User: The target is a farnesol dehydrogenase-like protein from Schistocerca: MDRWRGRVAVVTGASAGIGAAVVRALLRHGVTVVGMARRPDRVQELAKDAGGGRLHALKGDVSQEGDVVAAFQWVRQHLGAVHILVNNAGIYSEASLTEATEEDMRRVVEVNLLGLSLCTREAVRLMLDHGVHDGHIVHIGSALAQRLPETSEGALSVATKHGVRCLAEGLRRDLAGRGARTRVTVISPGLVLTDVFHDFKVLTREAVLSRPHLRPEDVADALLYALSTPPHVQVNELVVEAVAQGSQPQTQL
The starting nanobody, numbered sequentially along its chain: QVQLQESGGGLVQAGGSLRLSCAASGSIYRIYTMGWYRQAPGKQRELVAAIDDDGDIDYANSVKGRFTISRDNAANTVYLQMNSLKPEDTAVYYCNVFALKDDGETDYYWGQGTQVTVSS

The two are predicted to dock like this:
């Protein structure tokens, strides 16, 4: 991690869960972190544990091109370059395809695929404009994208996580064709205990606690590993699950 | 250097109305959230109402239907219209903003407070 001290990271979905744990981990390693979220006040609260890093809280919805462009323009103007991008913003809909509304379907695709693609485009543009050829782009995927769905629930959400793996490979090829050495990693966690289940009526926080699960910090530690590898080593994908999680019926994230 | 100037407090009889205002000035890039907190003697400071730059509003349950928050983004000013005031509303009211400064620092800024006293 020492080579990343004083470098600039952008983390999307930074206000809670995996995103908040990633922000805290990067700050402890002396990284300057731009946390992007709908609730910038929640991102600012993470500065209490900053260690040697600096935190900037920016409000934005990754599915809105104007918000993404404005966020990366702010980074250009105030910080110059970006060196790390963590595409963590994502949502999960429990509805089956036959029960989901069009609005839910659009929102899942717009956040998980469009938002990730927009942030990646702007980060790469900023890297290249500033001569950053040795950056690192991390996508937060899902272990559910390692296999076809076993239930009717959440199929579109799972499909978008398969799409994230496809986009990562396309990006690796694009960067190589440009002569850039910027690395691309997908971190694919299994079940993670986060506040995303607080509003769920089927998969409640209490139900998640009764199953083998990861903490957000376990995912952040996997991210720190991928970033810490020597510059010539590209970790393409890390699948991280709780011990004995594979013995459970897979239903939700 | 973010400065908050509060006005509109005072003494009013129960059932009366007051309008608080708070203007923010200084090296401000963007104000994310503006709001009002209050602290009665011997009690903890509590949220009264908050409004973000998209117009999303949060009210304390004790003031819903009686208080209305609004903001003027061009003037960097937040207002609290307080109707049907009760003796229980007696407190020091503090303006609060969550803002991104021109230098890239994001923080909470507090006014000095204005006294609201509701007589029975």
């Amino acid at each position: 991690m020492d080579r990343w001290r004083g470098r600039v990271a952008v983390v999307t979905g930074a206000s809670a869960g995996i995103g908040a744990a990633v922000v805290r981990a990067l700050l402890r390693h002396g990284v300057t972190v731009v946390g992007m979220a709908r609730r910038p006040d929640r991102v600012q609260e993470l500065a209490k544990d900053a260690g040697g890093g600096r935190l900037h809280a920016l409000k934005g919805d990754v599915s809105q091109e104007g918000d993404v462009v404005a966020a990366f323009q702010w980074v250009r103007q105030h910080l110059g370059a970006v060196h790390i991008l963590v595409n963590n913003a994502g949502i999960y809909s429990e509805a089956s395809l036959t029960e989901a509304t069009e609005e839910d379907m659009r929102r899942v695709v717009e956040v998980n695929l469009l938002g990730l693609s927009l942030c990646t485009r702007e980060a790469v543009r900023l890297m290249l404009d500033h001569g950053v050829h040795d950056g690192h782009i991390v996508h937060i995927g899902s272990a559910l994208a390692q296999r076809l769905p076993e239930t009717s629930e959440g199929a579109l959400s799972v499909a978008t996580k398969h799409g994230v793996r496809c986009l990562a490979e396309g990006l690796r090829r694009d960067l190589a064709g440009r002569g850039a050495r910027t690395r691309v990693t997908v971190i694919s966690p299994g079940l993670v205990l986060t506040d995303v289940f607080h509003d769920f009526k089927v998969l409640t926080r209490e139900a998640v606690l009764s199953r083998p699960h990861l903490r957000p910090e376990d995912v952040a530690d996997a991210l720190l590993y991928a970033l810490s590898t020597p510059p010539h080593v590209q970790v393409n994908e890390l699948v991280v699950e709780a011990v004995a999680q594979g013995s459970q019926p897979q239903t939700q994230l | 250097q973010v400065q908050l100037q509060e006005s509109g407090g005072g003494l009013v009889q129960a059932g009366g109305s007051l309008r608080l205002s708070c203007a923010a000035s200084g090296s401000i890039y963007r104000i994310y959230t503006m709001g009002w907190y209050r602290q009665a003697p011997g009690k903890q400071r509590e949220l009264v109402a908050a409004i973000d730059d998209d117009g999303d509003i949060d009210y304390a349950n004790s003031v819903k239907g009686r208080f209305t928050i609004s903001r003027d983004n061009a003037a960097n000013t937040v207002y609290l219209q307080m109707n049907s005031l009760k003796p229980e509303d007696t407190a020091v009211y503090y303006c609060n903003v969550f803002a991104l400064k021109d230098d890239g620092e994001t923080d909470y800024y507090w006014g000095q407070g204005t006294q609201v006293t509701v007589s029975s």

Reply: All structures and binding changes here come from computational prediction, not measurement.

User: What happens to binding when the nanobody carries D58E and Y108L?

Reply: Binding probably deteriorates, so the starting design remains the running best. In that design, D58 in CDR2 has no steady partner and Y108 in CDR3 only grazes the target's D41. The candidate has no reliable pose, and such sparse contacts don't explain the decline.

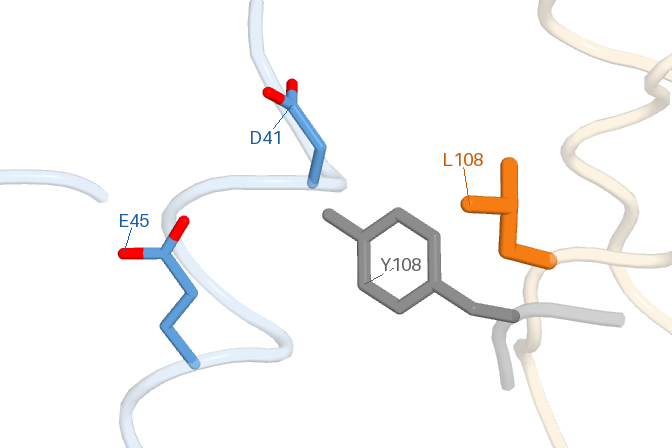
Y108L beside the target's D41 and E45, with the old side chain gray, the new one orange and target residues blue. Each close-up shows one of several predicted models, with close polar atoms joined by dashes; only those that persist from model to model count as bonds in the text.

User: Is binding increased, decreased or unchanged by Y29I with D53R?

Reply: Decreased, by prediction. Y29 in CDR1 rests against the target's W74, and D53 in CDR2 forms a salt bridge with the target's K59. The candidate's placement is uncertain, but isoleucine gives up an aromatic face and arginine brings a positive charge toward a lysine. Either could hurt.

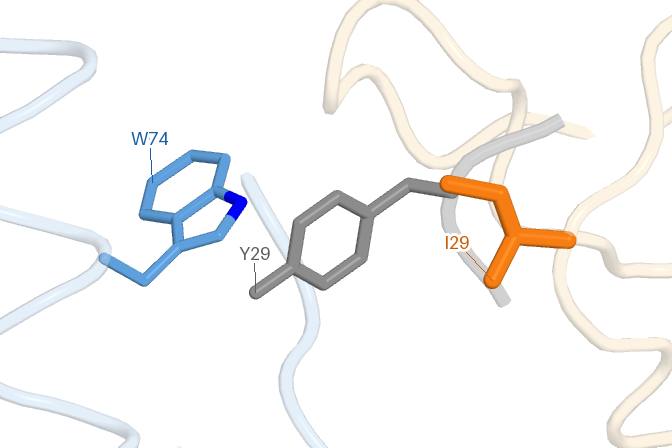
Y29I with the target's W74.

User: How would Y32W with T106D fare against the running best?

Reply: Likely worse. Y32 in CDR1 lies against the target's P40 and K59 and hydrogen-bonds to the backbone of A57. T106 in CDR3 touches the target's Q44 and A57, with a backbone hydrogen bond to Q44. No dependable pose emerges, perhaps because a larger ring or a new charge fits poorly here.

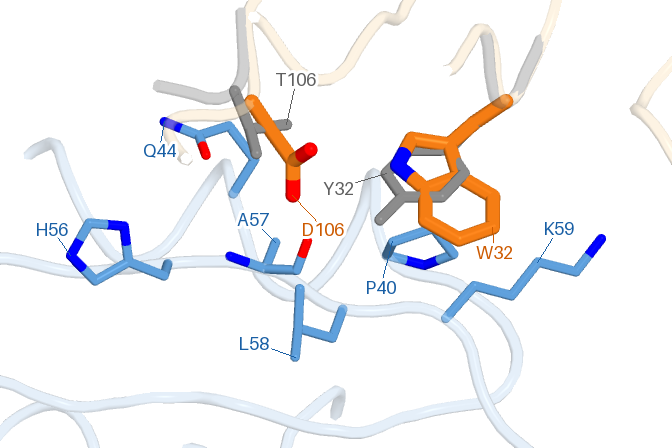
Y32W and T106D laid onto the earlier design's pose, with the target's P40, Q44, H56, A57, L58 and K59.

User: In what direction, if any, would F98Y with T106S move binding?

Reply: Downward, as modelled. F98 in CDR3 sits against the target's P40, D41 and Q44, at the start of a helix. Tyrosine adds a hydroxyl that may be hard to accommodate, while serine removes a methyl group from T106, beside the target's Q44 and A57. The resulting pose is too uncertain to tell which matters.

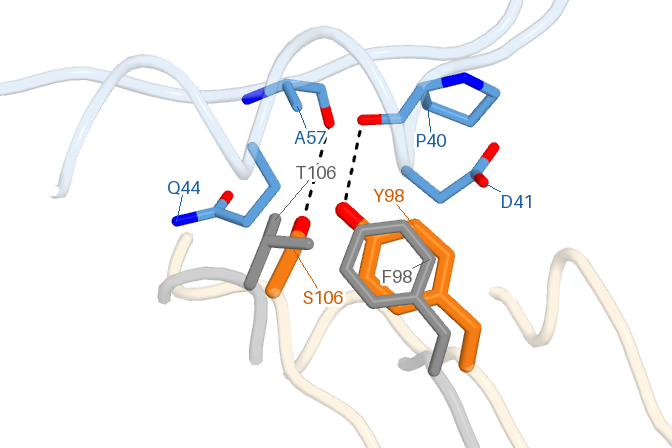
F98Y and T106S with the target's P40, D41, Q44 and A57.

User: Any binding benefit from F98R with G104S?

Reply: None. The pair is a predicted liability, with no settled pose. Arginine could in principle pair with the target's D41, but it sacrifices the flat, nonpolar ring of F98. G104 in CDR3 hydrogen-bonds through its backbone to the target's H56, and serine may restrict the loop shape that allows this.

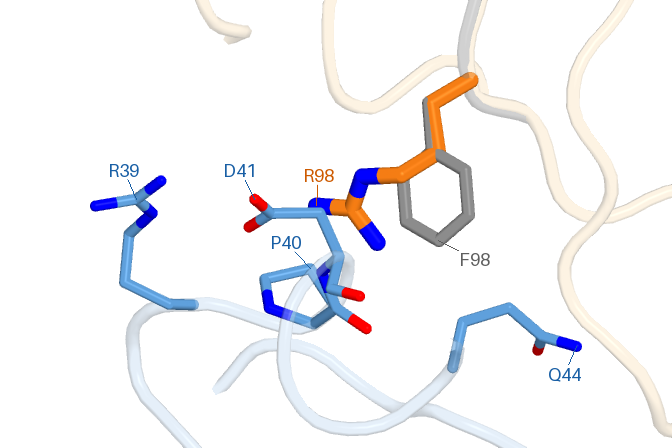
F98R laid onto the earlier design's pose, with the target's R39, P40, D41 and Q44.

User: How do you rate D53H with D102P?

Reply: Harmful to binding, most likely. Histidine removes the negative charge that D53 offers the target's K59. D102 in CDR3 makes a backbone hydrogen bond to the target's H78, and proline both stiffens the backbone and lacks an amide hydrogen. Both are plausible costs, though the candidate cannot be placed well enough to check.

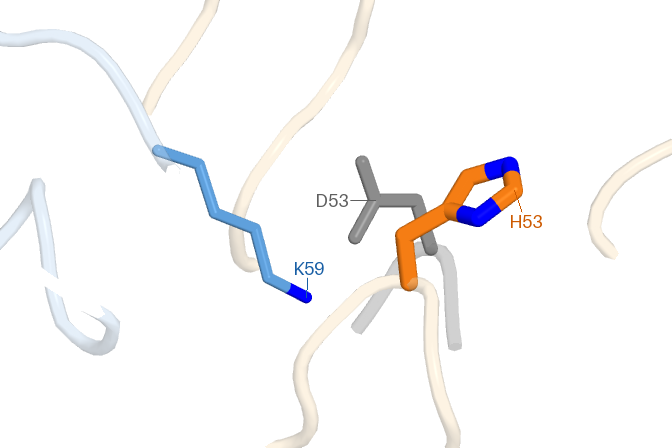
D53H with the target's K59.

User: What happens with Y32W and F98V together?

Reply: Binding probably weakens, and the starting design still stands. Both original rings lean on the target's P40, so enlarging one while shrinking the other may spoil a shared surface. Without a trustworthy pose, that remains an inference.

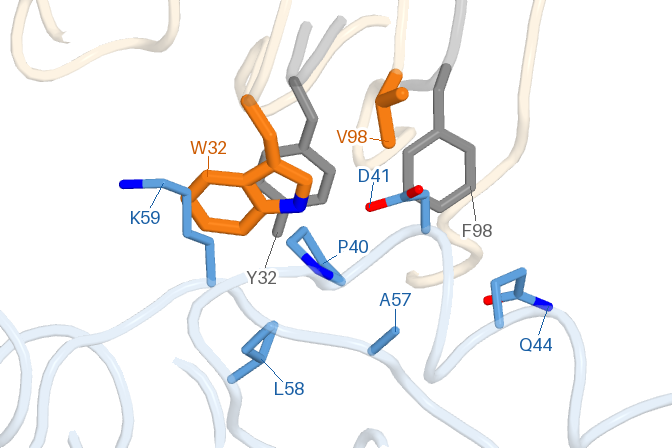
Y32W and F98V with the target's P40, D41, Q44, A57, L58 and K59.

User: How would you classify the effect of L100M with Y108L?

Reply: Predicted binding is greatly increased, and this candidate becomes the running best. In CDR3, L100 lies against the target's W74, whereas M100 only brushes L58 and W74. L108, however, settles against the target's D41, Q44 and E45, where tyrosine scarcely reaches D41.

The whole pose shifts. The binder's T33 now touches and hydrogen-bonds to the target's D41, and framework Y37 hydrogen-bonds to E45. In exchange, the binder's Y29 leaves W74, and Y32 loses P40 and its bond to the A57 backbone. A compact leucine may let the helix sit closer, but Y108L also appears in the weaker first candidate, so neither substitution earns the credit alone.

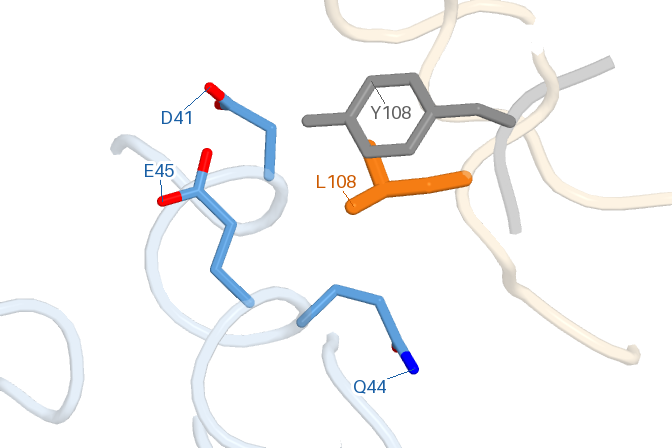
Y108L with the target's D41, Q44 and E45.

User: How would Y32K with T106S compare with the running best?

Reply: Likely far worse. In the shifted pose, the binder's Y32 still lies along the target's K59, and T106 hydrogen-bonds to the backbone of A57. Swapping that ring for lysine would put like charges together, a possible reason the candidate finds no convincing pose, although the serine's share is unknown.

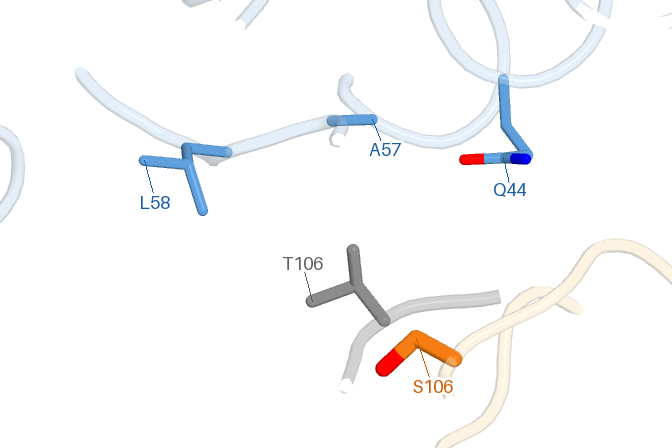
T106S with the target's Q44, A57 and L58.

User: Which way would D102S with L108Y move binding?

Reply: Sharply downward, in the prediction, and the pose becomes unreliable. The binder's D102 now has no steady partner, while L108 fits against the target's D41, Q44 and E45. Restoring the bulkier tyrosine may undo that fit, though D102S could also alter the loop.

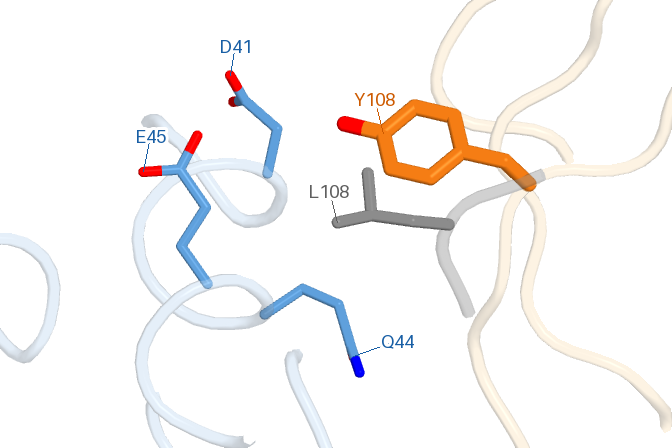
L108Y with the target's D41, Q44 and E45.

User: Any benefit from D52Q with F98W?

Reply: No, a large loss is predicted, with no clear placement. D52 in CDR2 lies at the edge of the target's R38, R39 and K59, and glutamine removes its complementary charge. The binder's F98 covers the target's P40, D41, Q44 and A57, where tryptophan may be too large. Every replacement of F98 so far accompanies a decline, though always alongside another substitution.

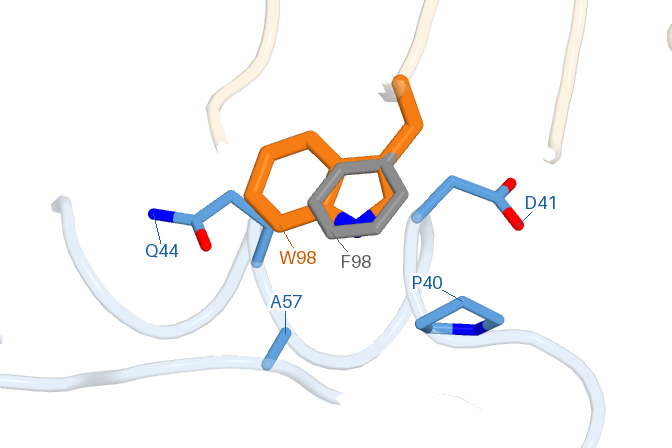
F98W laid onto the earlier design's pose, with the target's P40, D41, Q44 and A57.

User: What is your rating of D107L with L108H?

Reply: Very harmful to binding, most likely. D107 in CDR3 only skims the target's Q44, so its contacts explain little. Histidine replaces the branched, nonpolar L108 with a polar ring, which may sit poorly against the target's D41, Q44 and E45. No firm pose is available to confirm it.

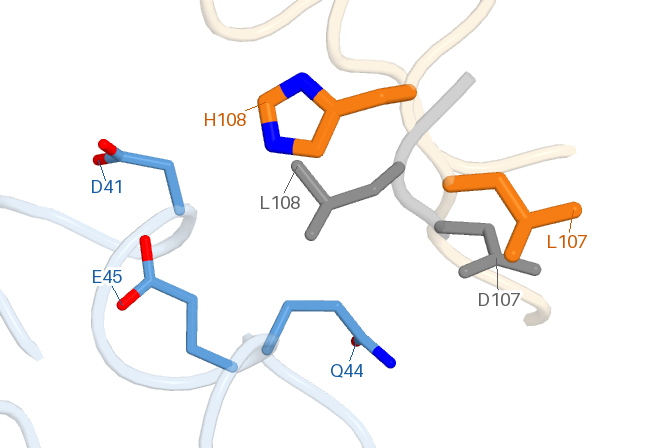
L108H and D107L with the target's D41, Q44 and E45.

User: What happens to binding with D54S and L108G?

Reply: It probably deteriorates badly, leaving the running best unchanged. The pose is indeterminate, but serine cannot keep the salt bridge from D54 in CDR2 to the target's K59, and glycine removes the entire side chain that L108 lays on the target helix.

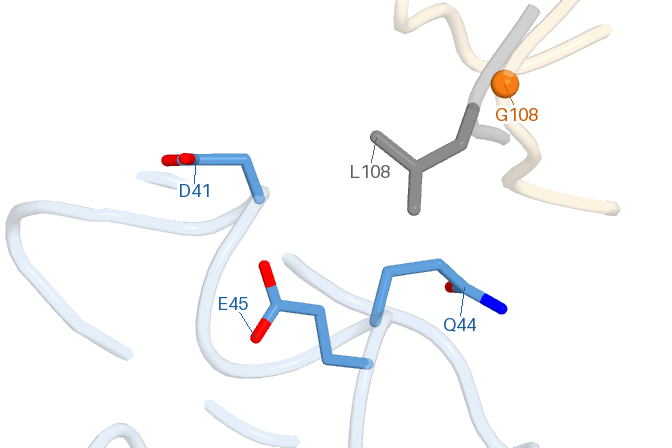
L108G with the target's D41, Q44 and E45.

User: Increased, decreased or unchanged for D58E with E105F?

Reply: Increased, by prediction, and both substitutions carry forward. In the running best, the binder's D58 forms a salt bridge with the target's R42, and the longer E58 reaches R39 as well. In CDR3, E105 hardly meets the target's H56, whereas F105 nestles against H56, W74 and H78, a cluster of rings well suited to phenylalanine.

Either substitution or both may drive the gain. D58E is also in the weaker first candidate, which suggests that its value depends on the pose and the accompanying substitutions.

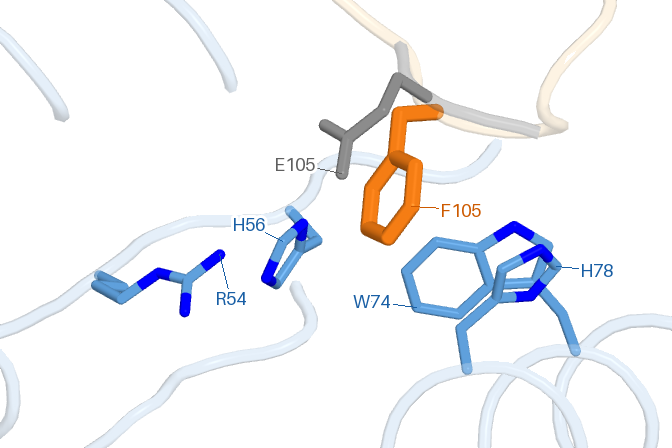
E105F with the target's R54, H56, W74 and H78.

User: How would Y29Q with T106S fare against the running best?

Reply: Likely better, so this candidate takes over. Neither Y29 nor Q29 in CDR1 has a steady target contact in this pose. The binder's T106 hydrogen-bonds to the backbone of the target's A57, while S106 only lightly touches Q44 and A57. These contacts don't explain the gain, and since T106S also appears in weaker candidates, serine cannot be called generally preferable.

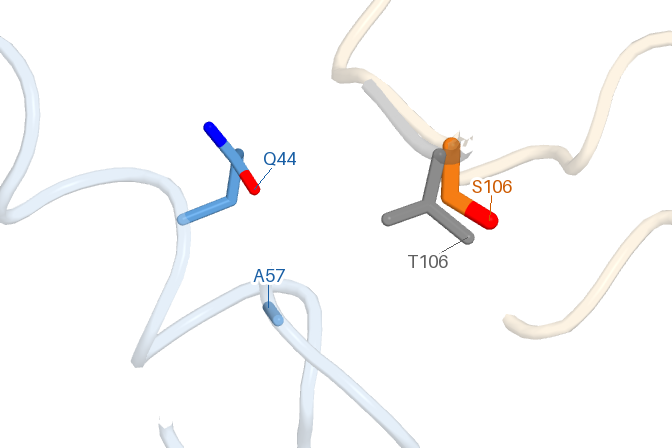
T106S with the target's Q44 and A57.

User: Which design is best overall?

Reply: This last candidate, carrying Y29Q, D58E, L100M, E105F, T106S and Y108L. It has a confidently modelled interface and is predicted to bind far better than the start.

Its sequence is: QVQLQESGGGLVQAGGSLRLSCAASGSIQRIYTMGWYRQAPGKQRELVAAIDDDGDIEYANSVKGRFTISRDNAANTVYLQMNSLKPEDTAVYYCNVFAMKDDGFSDLYWGQGTQVTVSS

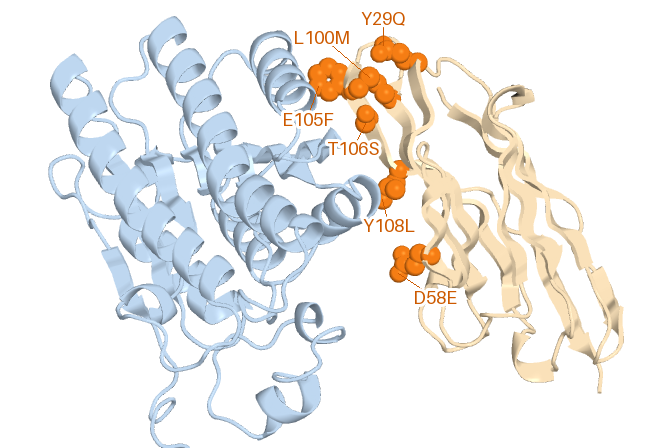
The whole final complex, with the target pale blue, the binder pale orange and side chains that differ from the start as orange spheres.

User: What does this target want from a binder?

Reply: The predictions favor acidic side chains facing its basic patch. The binder's D52, D53 and D54 pair with the target's K59, D56 with R38, and E58 with R39 and R42, while the ring of Y32 lies along K59.

Along the target helix from P40 to E45, they favor closely fitting nonpolar side chains, phenylalanine at binder position 98 and leucine at 108. Hydroxyl groups support these, with the binder's T33 bonding to D41 and Y37 to E45. At the target's H56, W74 and H78, they favor an aromatic ring at binder position 105, with backbone hydrogen bonds from D103 to H78 and from G104 to W74.

They disfavor removing acids or adding positive charge near the target's K59, and replacing the binder's Y32, F98 or L108. Because every substitution comes paired with another, these preferences are inferred from the overall pattern and are not established for any single position.